Client: The target is large ribosomal subunit protein bL21 from the Terrabacteria group: MYAVVRSGTRSYRVEEGATITVDRRAGDAGETVILDQVLLFADGVRVRAGTPFVTDAIVTAQIVGHGRGPKIRVFKYKNKTRSRKTRGHRQDETTLRITKIEA

The starting nanobody, numbered sequentially along its chain, is: EVQLVESGGGLVKPGGSLRLSCAASGFTSSPDFMAWFRQAPGKEREFVSAINGGGNINYADSVKGRFTISRDNAKNSLYLQMNSLRAEDTAVYYCAALEEGKGGEWDLYWGQGTLVTVSS

A model of the two together, with the target as the first chain:
Amino acid sequence: MYAVVRSGTRSYRVEEGATITVDRRAGDAGETVILDQVLLFADGVRVRAGTPFVTDAIVTAQIVGHGRGPKIRVFKYKNKTRSRKTRGHRQDETTLRITKIEA
Amino acid sequence: EVQLVESGGGLVKPGGSLRLSCAASGFTSSPDFMAWFRQAPGKEREFVSAINGGGNINYADSVKGRFTISRDNAKNSLYLQMNSLRAEDTAVYYCAALEEGKGGEWDLYWGQGTLVTVSS
């Protein structure tokens, strides 16, 4: 049994008990969140697809924590011929544990 | 750009046969999941048949034994052979594909649909 859910601008294939990392969401660790933008549901017997979302389908998750993605740094020396600068570009992220899929 | 284009729909008498095709283009690799869905006027879009990335095939109970799904990976095409057609098979038939992207995201794509009418 799995669902494909949208969170933010991205979609994820999830199963009960799975952990996914999504774009940062509000809430504290341990808090329950609802992912109701379900694009597809499959349980080995039924397959349902939304136009755009599957009616009455819900994915329940718990916030495990928050973090940031990888950072890329670029350096140039200023004291010789170039300025030193540091660039970081990270995506703030939330880790969710999928506790229940209902459709 | 990903595109799915269905063809092969038409008018057929009960008991007849049709073969639907779905030409897929713009995918970076073969989709993991390809499927046929159908939608009659005023109803929700319902599952017909799928081929998963592992090659497993599923059918809705209403079409088992009458419909056969197949896939040609070389042509990136999906087919649905529909036999013993009934009036309740009348619908617009849609091709769908689910692709895993390089970042682990999943995208669900739909075609424009092809109309199948089963009528005397």

Consultant: Every structure and binding outcome here comes from computation, not experiment.

Client: With F33→L/N58→I, does the binder become less sticky toward the target?

Consultant: No, it is predicted to become stickier. In CDR1, F33 only grazes target Y2 and V47, whereas leucine settles against V47. In CDR2, N58 has no stable partner, but isoleucine meets target G44 and V45. Framework F37 and F47 also gain contacts with target V47 and R46, respectively. Aliphatic side chains seem to suit this valine-rich patch, and both mutations carry forward.

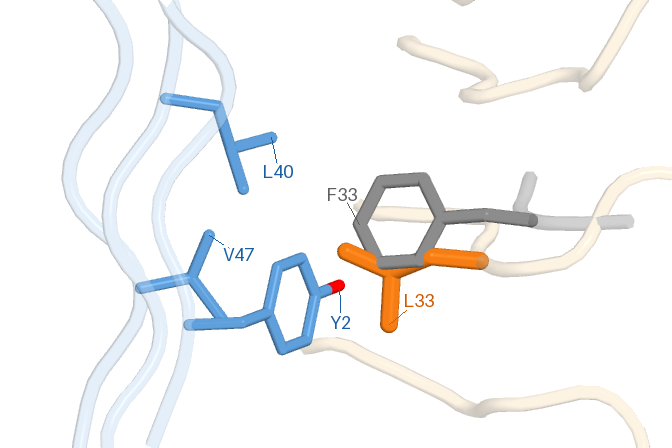
F33→L near target Y2, L40 and V47, with the old side chain gray, the new one orange and target residues blue. Only one of the repeated predictions is pictured each time, with dashes for its possible hydrogen bonds; a bond that most other predictions lack is treated as absent in the text.

Client: Is L33→E/I58→K/E105→Y worth synthesizing for tighter binding?

Consultant: No, it is expected to bind worse than the best design so far. E33 and K58 lose the contacts with target V47, G44 and V45, and binder F47 leaves target R46. In CDR3, Y105 gains packing against target R10 and Y12, but putting charges beside the nonpolar patch probably costs more.

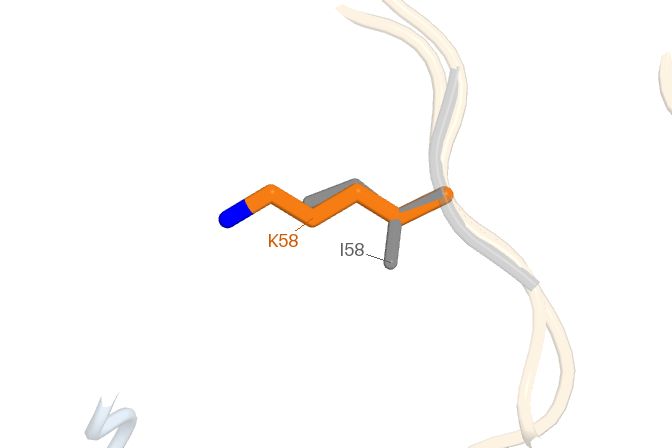
I58→K, with the old binder overlaid on the new pose and no target residue close enough to draw.

Client: Explain what L33→I/I58→L/L98→G does to binding.

Consultant: It greatly impairs predicted binding. CDR3's L98 normally rests on target Y2 and V4, and glycine leaves no side chain to do that. The mutant has no reliable pose, however, and the other mutations may contribute.

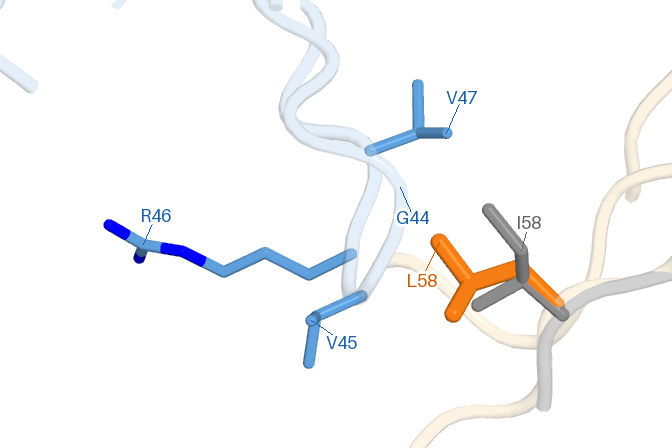
I58→L overlaid on the earlier pose, near target G44, V45 and V47.

Client: Does L33→F/L98→M/L108→I make the binder less sticky?

Consultant: Yes, far less in the prediction, with no dependable placement. These leucines cover target V47, Y2, V4 and, through CDR3's L108, L40. The replacements are all hydrophobic, suggesting that shape matters too.

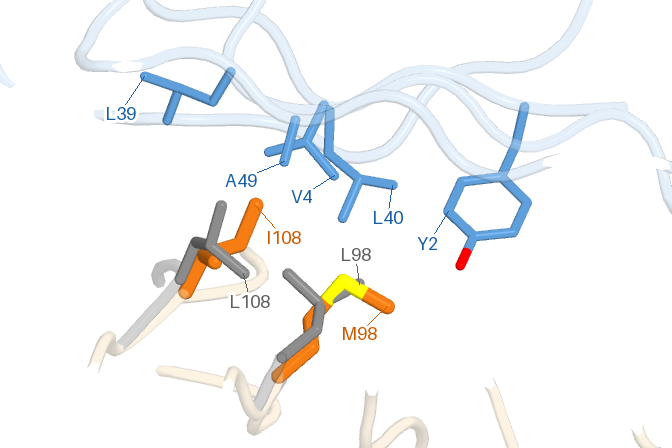
L98→M/L108→I overlaid on the earlier pose, near target Y2, V4 and L40.

Client: Would L33→F/A50→H/L98→I be worth making?

Consultant: No, it is predicted to bind much worse. Binder A50, in CDR2, just brushes target V47, so histidine might crowd that spot, while isoleucine branches earlier than L98 and may fit target Y2 and V4 poorly. The new contacts are too uncertain to confirm either idea.

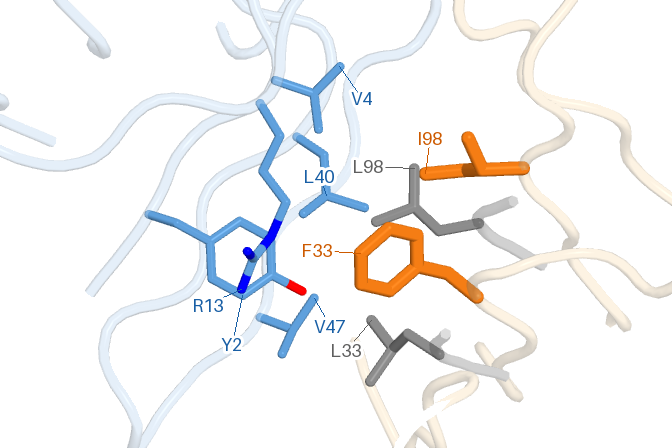
L33→F/L98→I near target Y2, V4 and V47.

Client: What does L98→I/W106→M/L108→F do to binding?

Consultant: It sharply weakens modelled binding, leaving no convincing pose. CDR3's W106 normally forms a backbone-to-backbone hydrogen bond with target S11 and lies against Y12 and R13. Methionine keeps the backbone groups but lacks the broad ring that may position them. Losing both leucines could also matter.

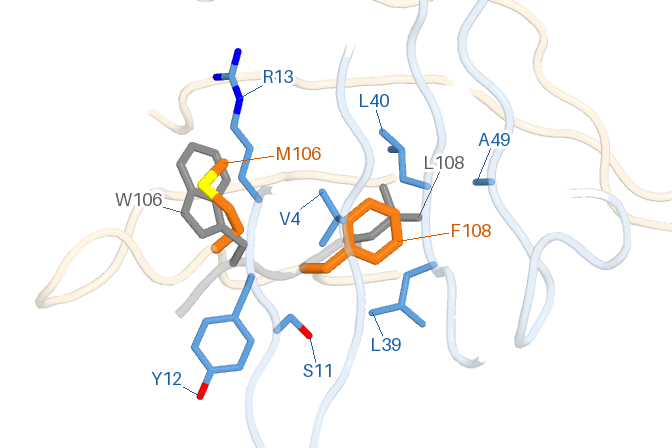
W106→M/L108→F near target S11, Y12, R13 and L40.

Client: Is the binder less sticky with I58→L/E105→D/L108→V?

Consultant: Yes, it is computed to be much less sticky, and its placement is unresolved. E105 only skims target S11, so disturbed packing of I58 on target G44 and V45, or L108 on target L40, seems the likelier cause.

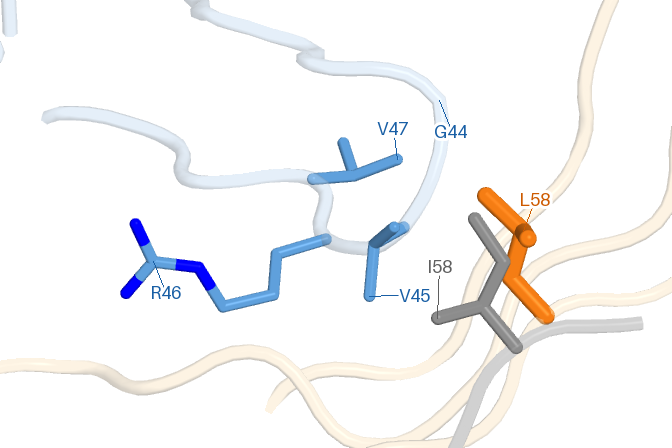
I58→L beside target G44, V45, R46 and V47.

Client: If I want tighter binding, should I synthesize L33→S/I58→L?

Consultant: No, expect far weaker binding. Small, polar serine probably cannot cover target V47 as L33 does, and leucine reshapes the side chain facing target G44 and V45. No trustworthy pose emerges, and neither mutation can be singled out.

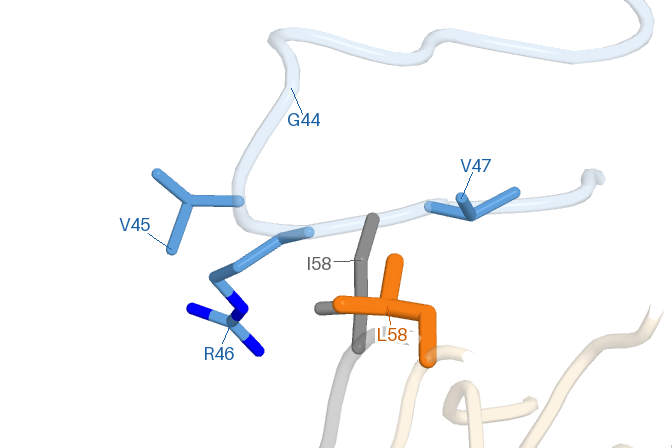
I58→L with target residues G44 through V47.

Client: Explain the effect of N52→D/I58→Q/E99→I.

Consultant: It leaves predicted binding about unchanged, so the best design so far stands. Binder positions 52 in CDR2 and 99 in CDR3 have no lasting contact before or after. Glutamine still lies against target G44 and V45, suggesting that position 58 need not be strictly hydrophobic.

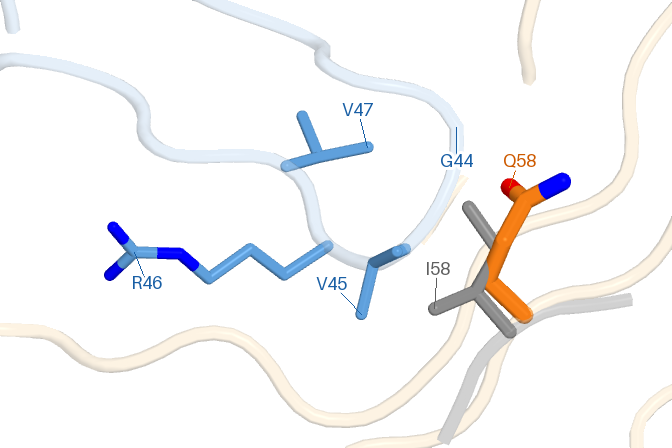
I58→Q near target G44 and V45.

Client: Does L98→N/W106→Y cost the binder stickiness?

Consultant: Yes, a great deal in the model, which finds no secure pose. Asparagine puts a polar amide where L98 meets target Y2 and V4, and tyrosine offers target Y12 and R13 a smaller ring. Either could undermine the packing.

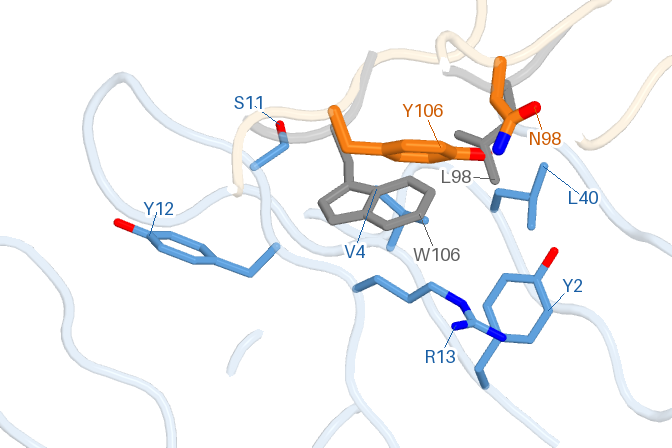
L98→N/W106→Y overlaid on the earlier pose, near target Y2, V4, Y12 and R13.

Client: Is I58→M/L98→Q a good candidate for synthesis?

Consultant: No, predicted binding is far worse, with no clear docking position. Glutamine seems tolerated at binder position 58, facing a target loop, but may be a poor substitute for L98 against strand residues Y2 and V4. Methionine's share is unknown.

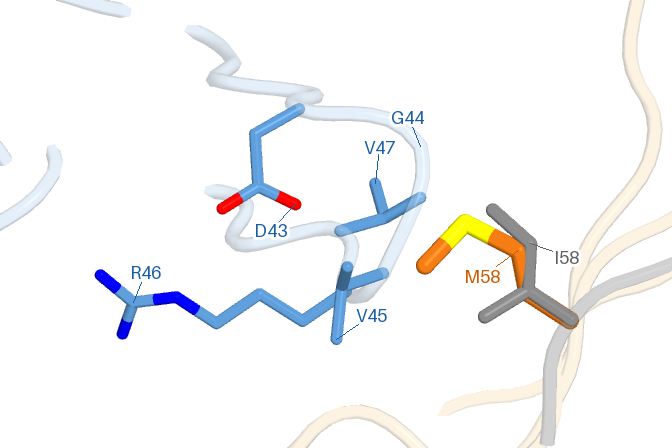
I58→M overlaid on the earlier pose, near target D43, G44 and V45.

Client: How does E105→H/L108→Y affect binding?

Consultant: It severely impairs computed binding. E105 has little contact with target S11 to lose, whereas L108 sits on target L40, where tyrosine may be too bulky. Without a credible pose, that remains an inference.

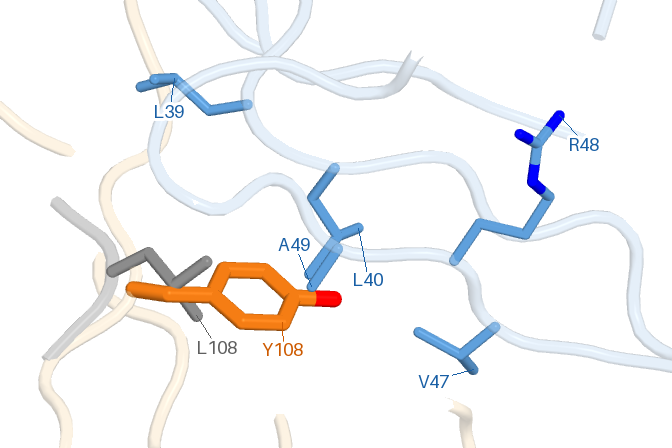
L108→Y overlaid on the earlier pose, near target L39, L40 and A49.

Client: With G53→L/G103→D/E105→D, does the binder become less sticky?

Consultant: No, it is predicted to be stickier, and all three mutations carry forward. In CDR3, G103 has no regular partner, but D103 makes a backbone hydrogen bond to target R10. The shorter D105 packs against R10 and hydrogen-bonds to the backbone of target S11, which E105 only grazes. Aspartates plausibly suit the positive arginine nearby. CDR2 position 53 makes no steady contact either way.

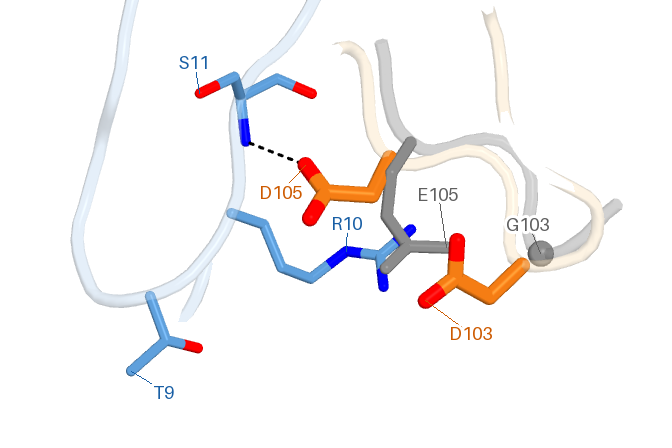
G103→D/E105→D near target T9, R10 and S11.

Client: Is L33→I/L98→F/W106→Y worth synthesizing?

Consultant: No, it is expected to bind far worse than the best design so far. The mutations alter the side chains covering target V47, V4 and S11 through R13, and the pose becomes unreliable. Similar chemistry apparently cannot replace their particular shapes.

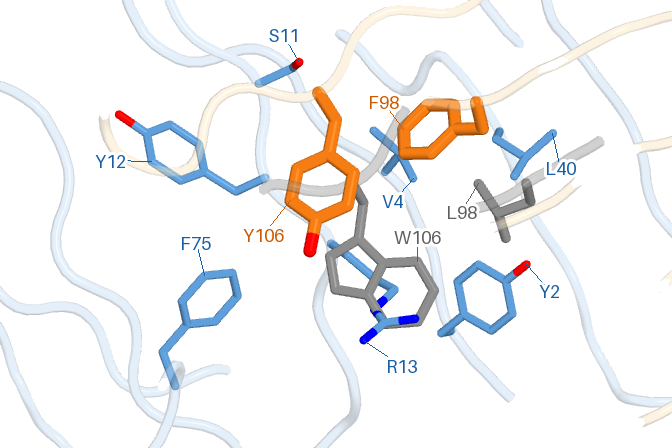
L98→F/W106→Y near target V4, S11, Y12 and R13.

Client: Explain what S30→T/P31→I/D32→E does to binding.

Consultant: It enhances predicted binding, so these mutations stay. None of these CDR1 positions holds a target contact before or after. Elsewhere, L98 gains target L40, L108 shifts from L40 to L39, and framework W110 gains target G50. Replacing proline may let the binder settle differently, but the contacts do not establish the cause.

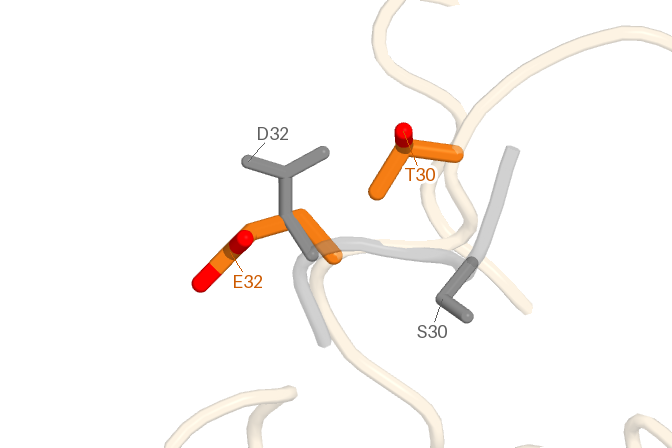
S30→T/D32→E, with no target residue close enough to draw.

Client: Does I58→R/D103→G/L108→W leave the binder less sticky?

Consultant: Yes, much less by prediction, with no settled pose. Arginine brings charge beside target G44 and V45, glycine may loosen the backbone that bonds to target R10, and tryptophan may overfill L108's place against target L39 and A49.

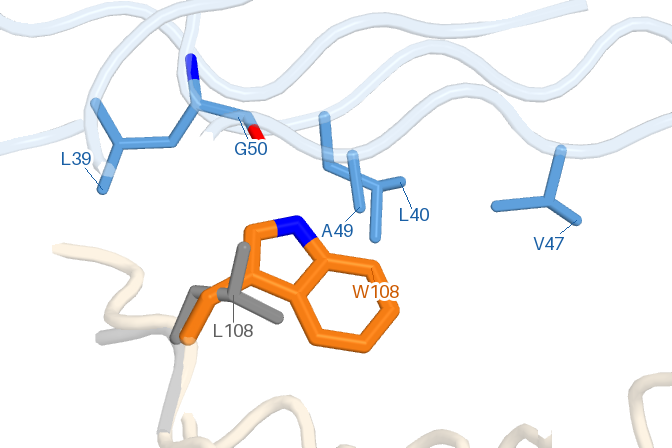
L108→W overlaid on the earlier pose, near target L39, L40 and A49.

Client: Which design is best overall?

Consultant: The one combining F33→L/N58→I, G53→L/G103→D/E105→D and S30→T/P31→I/D32→E. Its interface is confidently modelled, and its predicted binding is far better than the starting design's: EVQLVESGGGLVKPGGSLRLSCAASGFTSTIELMAWFRQAPGKEREFVSAINLGGNIIYADSVKGRFTISRDNAKNSLYLQMNSLRAEDTAVYYCAALEEGKDGDWDLYWGQGTLVTVSS

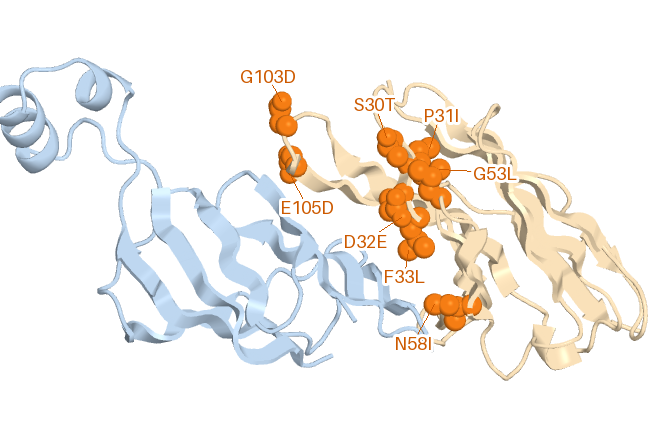
The final complex, with the target pale blue, the binder pale orange and side chains that differ from the start as orange spheres.

Client: What does this target want from a binder?

Consultant: The predictions favor closely fitted leucines on its hydrophobic strands: binder L33 on target V47, L98 on V4 and L40, and L108 on L39 and A49. Binder I58 covers target G44 and V45, where glutamine also appears acceptable. Framework F37, R45, F47 and W110 extend the packing along target R46 to T51. Along target R10 to R13, they favor binder W106 and aspartates at 103 and 105, combining packing with hydrogen bonds.

They argue against charges at binder positions 33 and 58, and against replacing L33, L98, W106 or L108, even conservatively. Every mutant combines mutations, so these individual preferences remain inferences.